# Tuning a minibinder against crotonase

The target is crotonase from Hyphomicrobiales.

Target sequence: MTAVLQPRDASPAEPVAQIAFEDLVIGQTAEIRHEVSEDGVKTFAALTGDTNPIHLSEAYAANTRFGGRIAHGLYTASLISAVLGTRLPGPGAVYLSQTIKFRAPVRIGDEVVAQVEITALDPGRQRATFFCTCSVGDKVVLDGEAQVMVPSRDEIDAELA

Starting binder, 80 residues: DNVQDLSVELPDGRRLYLRLTPWYDEEKGEAIITVRAYYLDDDGDKDYRYSKTLRFPSFNPSDEEIEERVEEFIEKIAKQ

Folding the sequences together gives this model.
């Protein structure tokens, strides 16, 4: 079989377009959907060293106020980084700060939607402010604010030249 | 600035606040309205509890279309 018979959308990777600061619009959103799996939670625990049994042992967690295992709060929060780094603003952006409030637990099997919304733009510093949420269904489980530095079109063009 | 704010009283007596932020996604050809619902806590700070992204396949959905979808969302919240 030749590559001509395969859809181009099935190819392994396409270039990710860089969004310049000048293209950002207040109110603009982007999101990623992520299913929380047992393997994901175990991987996060192994990677970070956060082996708190509230995340790993159903027997332990069943006797807590949560009644069962919960995902690490920072596992859920890390999905915001994925949105900022891969969707909006995407590659080239520099993640400067993040505030976080945890609103509800996230459990194995939940589908988390991480969403960011541009709420302010500072052209003098090339900084964008994002309101961030993670939700399960319509319920907000986490919210916060991020500051991101975004390259100008001139900076992007100079890098590609 | 096209942000809209509204509030409703729920059957349990609490006041639910909603903030609607519109945006047009040219890449997907969709009008997007992010609906964030919150209560006010005792200090007057926003306690975000619900969020829904409404997507419309048209450039300029009517006010009636938007209101219908928002009312649906409020009704779902009220049943919880």
């Amino acid at each position: 079989m030749t590559a001509v018979l395969q859809p181009r959308d099935a190819s392994p990777a396409e270039p990710v377009a860089q969004i310049a600061f000048e293209d950002l619009v207040i109110g603009q959103t982007a999101e990623i959907r992520h299913e929380v799996s047992e393997d994901g939670v175990k991987t996060f625990a192994a990677l970070t060293g956060d082996t708190n049994p509230i995340h790993l042992s159903e027997a332990y967690a069943a006797n807590t106020r949560f009644g069962g295992r919960i995902a690490h709060g920072l596992y859920t929060a890390s999905l915001i980084s994925a949105v900022l780094g891969t969707r909006l603003p995407g590659p080239g952006a520099v993640y400067l700060s993040q505030t976080i409030k945890f609103r509800a637990p996230v459990r194995i099997g939940d589908e988390v939607v991480a969403q960011v919304e541009i709420t302010a733009l500072d052209p003098g510093r090339q900084r964008a402010t994002f309101f961030c949420t993670c939700s399960v269904g319509d319920k907000v489980v986490l919210d916060g604010e991020a500051q991101v530095m975004v390259p100008s079109r001139d900076e992007i063009d100079a890098e590609l030249a | 600035d096209n942000v809209q704010d509204l509030s409703v009283e729920l059957p349990d007596g609490r006041r639910l606040y909603l903030r609607l932020t519109p945006w047009y996604d040219e890449e997907k050809g969709e009008a997007i309205i992010t609906v964030r619902a919150y209560y006010l806590d005792d200090d007057g700070d926003k306690d975000y509890r619900y969020s829904k992204t409404l997507r419309f396949p048209s450039f300029n959905p009517s006010d009636e279309e938007i209101e219908e979808r928002v009312e649906e969302f409020i009704e779902k919240i009220a049943k919880q």

All structures and binding outcomes here are computed predictions, not measurements.

## The binder's fourth strand and its neighbors

The first design changes the binder with Y50M in strand 4 and F73D in the helix. Predicted engagement of the target falls sharply. Both original rings rest against the target's D138, and the variant has no reliable docked position. Losing them while putting a negative charge near D138 may be the cause, though the two effects can't be separated. The starting binder remains the reference, the best design so far, on which each new one is built.

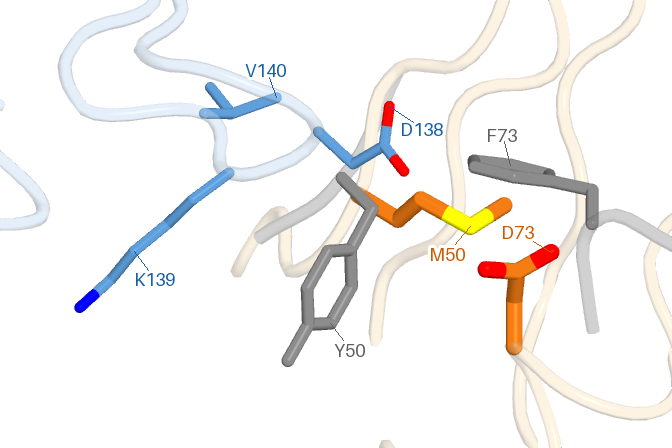
Y50M and F73D near target D138, K139 and V140, with old side chains in gray, new ones in orange and target residues in blue. Throughout, dashed lines are the polar contacts of just the one model drawn; some don't hold up in repeat predictions, and the text doesn't count them.

With T21S in strand 2 and S51V in strand 4, the interface is expected to bind worse. S21 keeps threonine's hydrogen bond to target E117 but stops packing against it and G27. V51 retains the backbone hydrogen bond to target D138 and, along with binder Y48, gains contact with V140. Meanwhile, binder R36 stops packing on E117, and R55 loses its salt bridge to target E31. These losses may outweigh the gains.

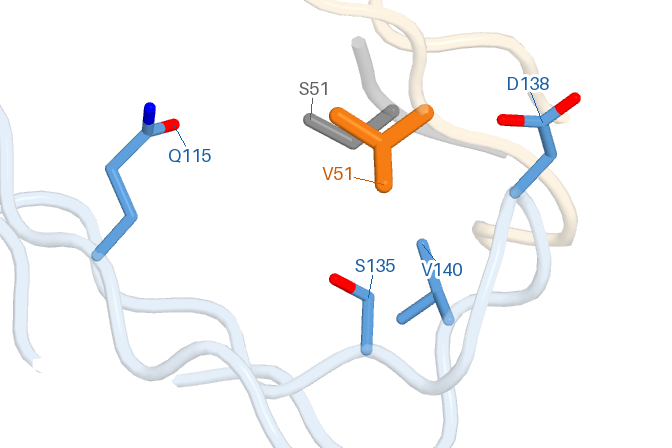
S51V with target Q115, S135, D138 and V140.

Per the model, Y48M with F73S probably lowers affinity. In the reference, Y48 of strand 4 lies against target F131, and F73 against D138. The variant can't be placed with confidence, perhaps because a flexible methionine and a small serine replace two broad packing surfaces at once.

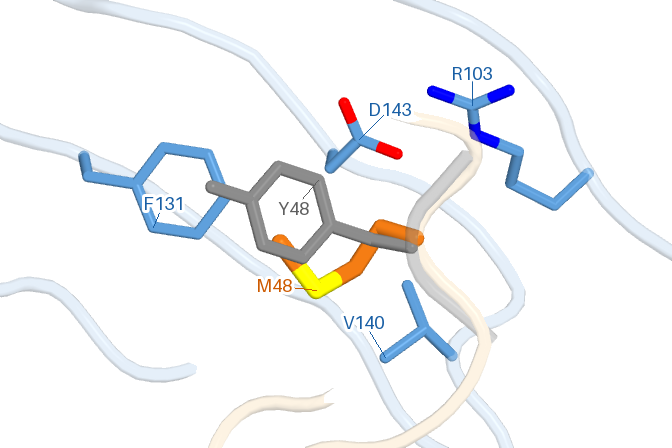
Y48M with target R103, F131, V140 and D143.

The design carrying Y48L and S51A, both in strand 4, is predicted to bind less tightly than the reference. L48 still meets target F131 and also reaches V140 and D143, while A51 preserves the backbone bond to D138. These contacts don't explain the decline, and they show that touching more residues need not help.

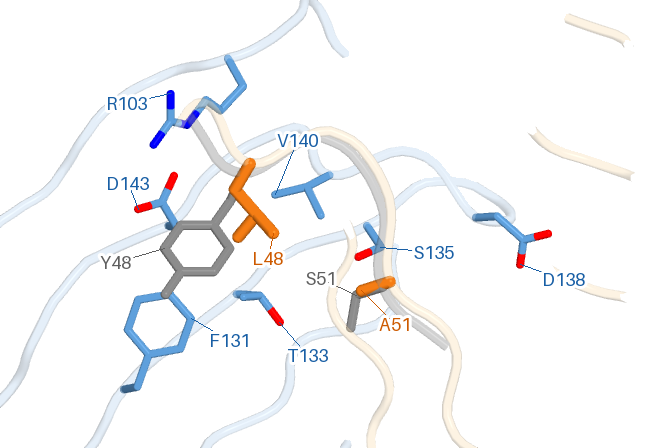
Y48L and S51A with target F131, D138, V140 and D143.

P22T in strand 2, together with F73R, comes out as a predicted setback. P22 only grazes target G27, whereas F73 packs against D138. Arginine might seem a natural partner for that aspartate, but no dependable binding arrangement emerges. Replacing proline could also alter the strand's shape, so either change may be responsible.

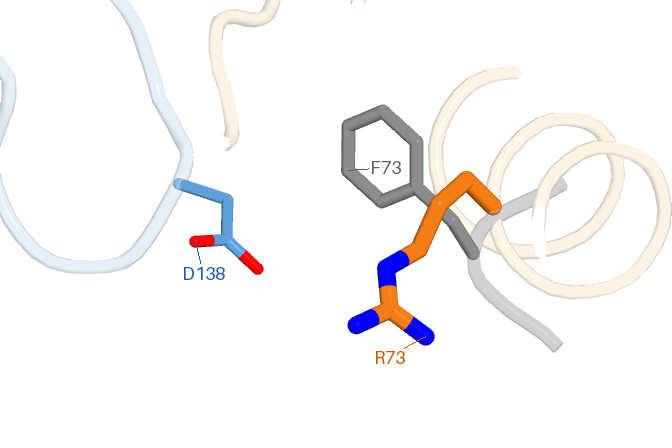
F73R beside target D138.

Y50Q is tested alone, and computed engagement drops steeply. The tyrosine's packing against target D138 gives way to a complex the model can't settle on. This isolates position 50 and suggests that its ring provides support that a flexible, polar glutamine cannot.

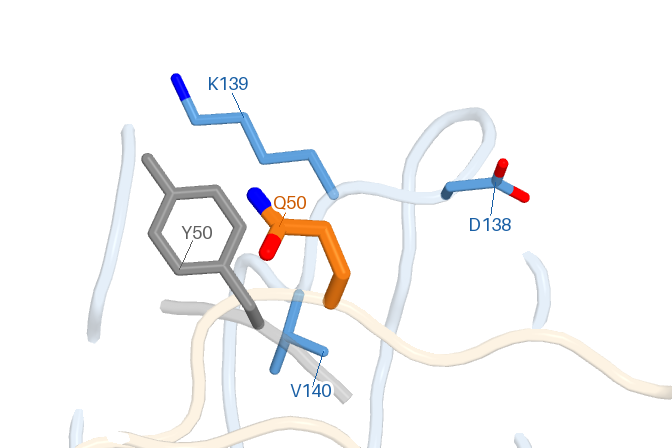
Y50Q with target D138, K139 and V140.

For R36Y in strand 3 plus R49M in strand 4, the modelled interface binds worse. R36 hydrogen bonds to target Q115, packs on E117 and F131, and forms a salt bridge with E117. R49 pairs its backbone with that of V140. Methionine could in principle keep that pairing, yet the variant finds no convincing position on the target. Which arginine is missed remains unclear.

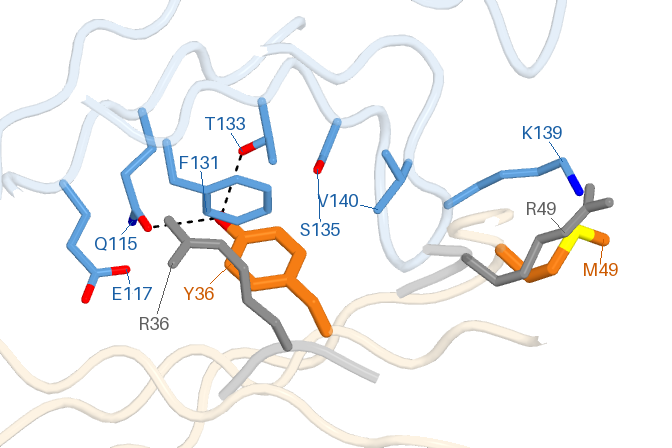
R36Y and R49M with target Q115, E117, F131 and V140.

## The binder's sheet and the target's strands

Next come D5I and L6I in strand 1, which probably boost affinity, according to the model. Neither position holds a lasting contact with the target before or after, so direct contacts don't account for the gain. Isoleucine favors β-strands and may steady the binder's sheet. Both changes carry forward into the new reference.

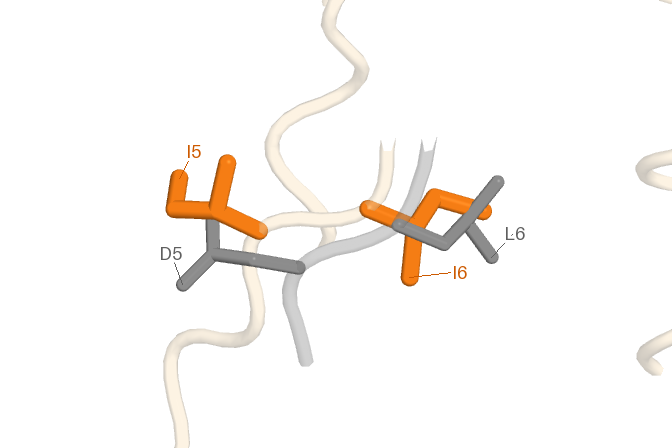
D5I and L6I, with no target residue close enough to draw.

With S51I and the loop change S58T, the complex is expected to be less tight than the reference. I51 keeps the backbone bond to target D138 and packs against V140, which binder Y48 now touches too. However, binder K52 loses its salt bridge to D138, and T53 its hydrogen bond to Q115. Position 58 makes no stable contact in either form. Here, the added packing may not repay the lost polar contacts.

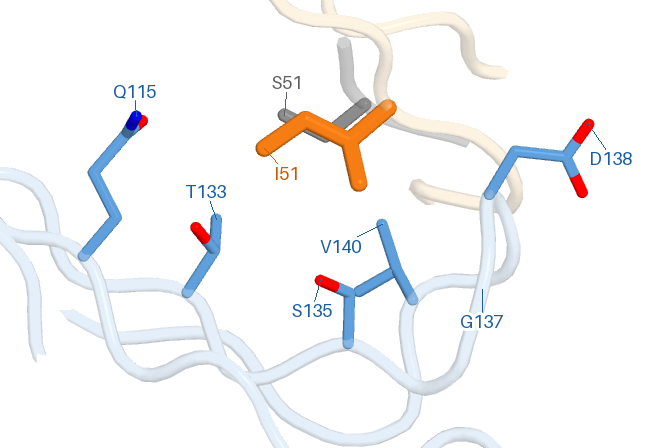
S51I with target Q115, T133, D138 and V140.

Y48F with T53E, both in strand 4, is a large predicted setback. In the current reference, Y48 packs against target F131 and D143, and T53 hydrogen bonds to Q115. The variant's placement is uncertain. Phenylalanine keeps the ring but drops the hydroxyl, while glutamate brings negative charge toward a face that already carries acidic residues. Either could matter.

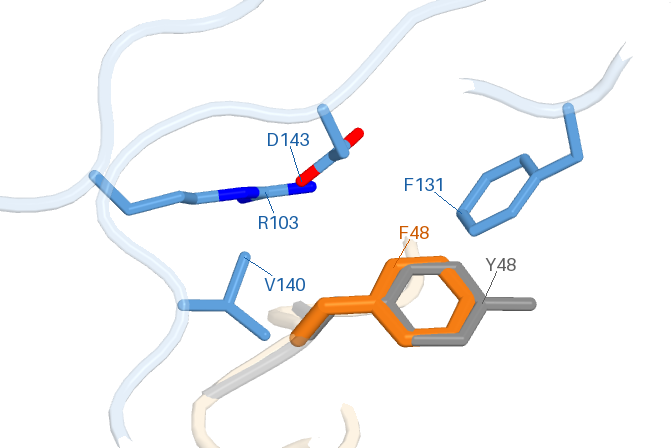
Y48F with target R103, F131, V140 and D143.

Combining W23D in strand 2 with R36M weakens predicted engagement. W23 lies over target G27 and Q28, whereas D23 keeps only Q28 of that pair and hydrogen bonds to T29, including its backbone. M36 packs on F131 and T133 but gives up arginine's interactions with Q115 and E117.

The binder also shifts. Its R19 reaches F131, and its T34 packs against Q115 and takes over the hydrogen bond from T53. The new contacts apparently don't compensate for the lost tryptophan surface and polar links from position 36.

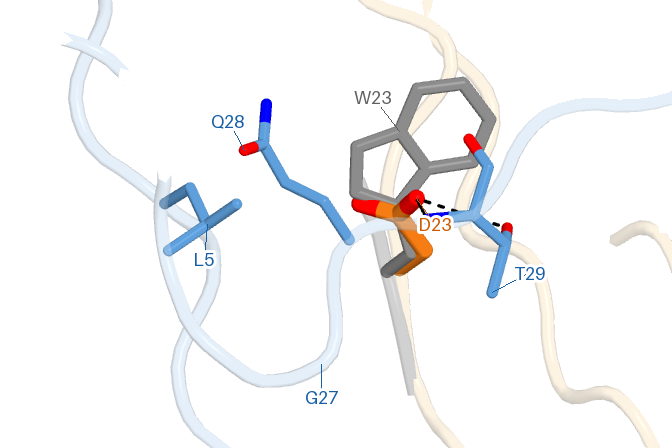
W23D with target G27, Q28 and T29, the old binder overlaid on the new pose.

When R36Y is paired with S51I, the interface is predicted to bind better. Y36 gives up arginine's salt bridge but hydrogen bonds to both target Q115 and E117, while packing against E117, F131 and T133. I51 keeps serine's backbone bond to D138 and adds packing on T133 and V140. Binder K52 loses its salt bridge to D138.

Each change appeared earlier in a design that fared worse, with a different partner. Here both side chains meet T133, so they may fill the surface together, although neither is tested alone. This design becomes the reference.

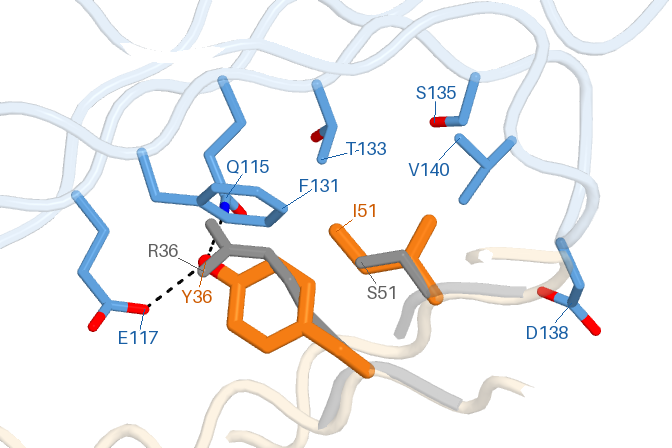
R36Y and S51I with target Q115, E117, F131, T133 and V140.

## The binder's second strand and the rim of the interface

The model indicates that R19E in strand 2, with Y50W, greatly lowers affinity. In this reference, R19 forms a salt bridge with target E117, and Y50 packs against K139. The variant yields no trustworthy complex. Reversing the charge at 19 could turn attraction into repulsion, and tryptophan may fit poorly where tyrosine sits.

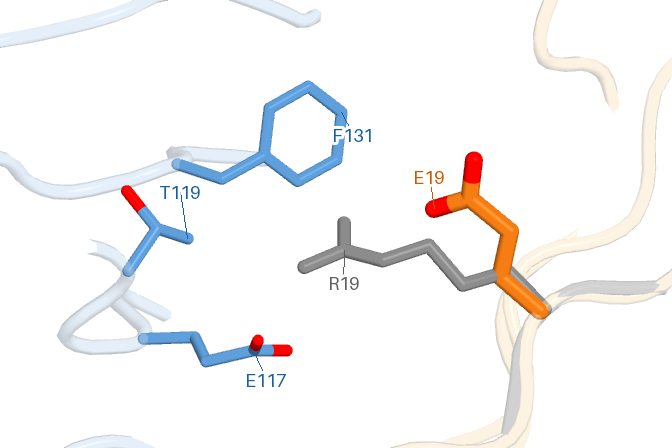
R19E with target E117, T119 and F131, the variant overlaid on the earlier design's pose.

The design with I32V in strand 3 and F73L is computed to bind less tightly than the reference. Position 32 has no consistent target contact either way. L73 loses phenylalanine's contact with target D138, and binder R49 loses a hydrogen bond to the backbone of target R103. Leucine may lack the ring's reach, though I32V could contribute indirectly.

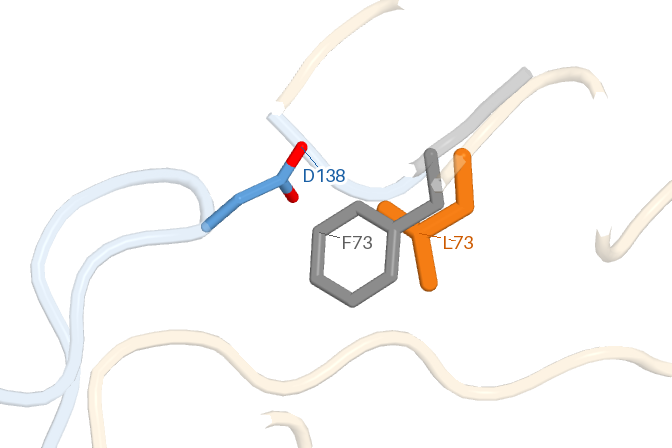
F73L beside target D138.

D1R, at the binder's N-terminus, is a predicted setback. D1 only brushes target I26, and R1 makes no persistent contact. So marginal a difference offers no clear explanation.

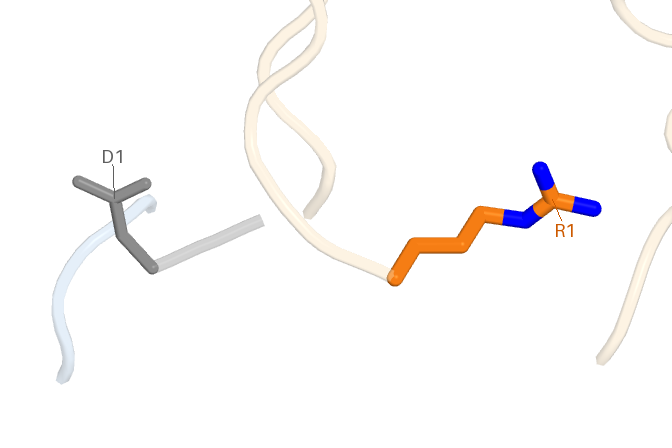
D1R, with the old binder overlaid on the new pose and no target residue close enough to draw.

With T21Y, modelled engagement falls off heavily. T21 fits against target G27 and E117 and hydrogen bonds to E117, but the tyrosine variant has no well-defined bound position. The large ring probably needs more room than this spot offers.

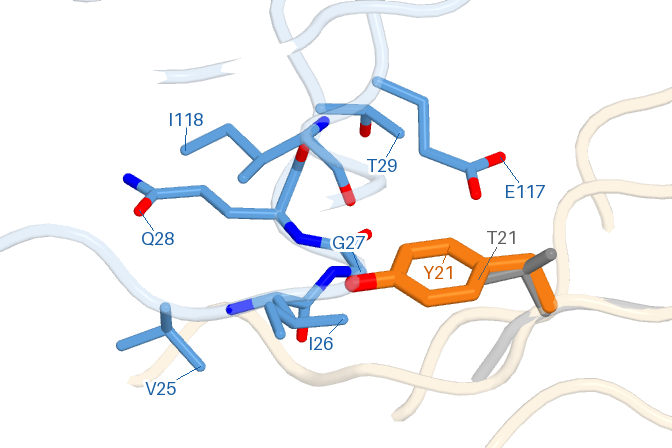
T21Y with target I26, G27, Q28 and E117, the variant overlaid on the earlier design's pose.

With T21S alone, the interface is expected to bind better. Serine keeps the hydrogen bond to target E117 while shedding threonine's packing against G27 and E117. Losing the methyl group may ease a close fit, consistent with the tyrosine result. The earlier decline with T21S could reflect its partner S51V or the different surrounding sequence. This time the change is kept.

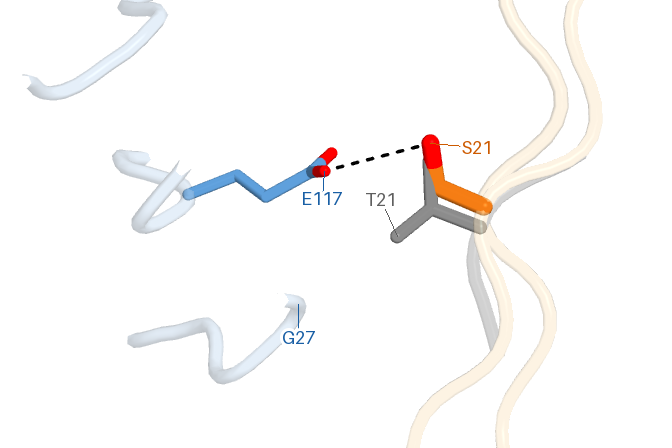
T21S with target G27 and E117.

## What crotonase wants from a binder

The best design combines D5I, L6I, T21S, R36Y and S51I. It is predicted to bind far better than the starting binder, with a confidently modelled interface.

Final sequence: DNVQIISVELPDGRRLYLRLSPWYDEEKGEAIITVYAYYLDDDGDKDYRYIKTLRFPSFNPSDEEIEERVEEFIEKIAKQ

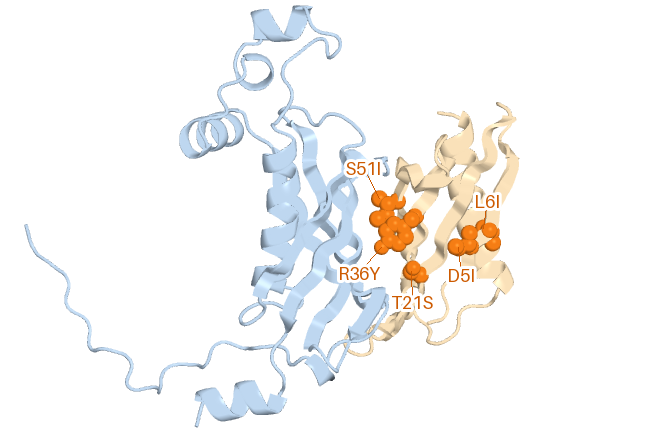
The whole final complex, with the target pale blue, the binder pale orange and side chains that differ from the start as orange spheres.

The predictions favor a binder strand that pairs with the target's backbone, through binder positions 49 and 51 against target V140 and D138. Beside that pairing, they favor tyrosine at 36 together with isoleucine at 51, covering target F131, T133 and V140 while the tyrosine hydrogen bonds to Q115 and E117. Target E117 also suits a positive side chain at binder position 19 and a small hydroxyl-bearing one at 21.

The best model keeps the binder's original aromatics: W23 on target G27 and Q28, Y48 on F131 and D143, Y50 on K139, and F73 on D138. Every design replacing one fares worse in the predictions, although only Y50 is tested alone. Charge pairs complete the interface, with binder D47 meeting target R103 and binder K76 meeting D138. Away from the contacts, the isoleucine pair at binder positions 5 and 6 is also favored.

The predictions argue against a bulky ring at 21, glutamine at 50 and arginine at 1. Less directly, they discourage new acidic side chains facing target E117 or D138.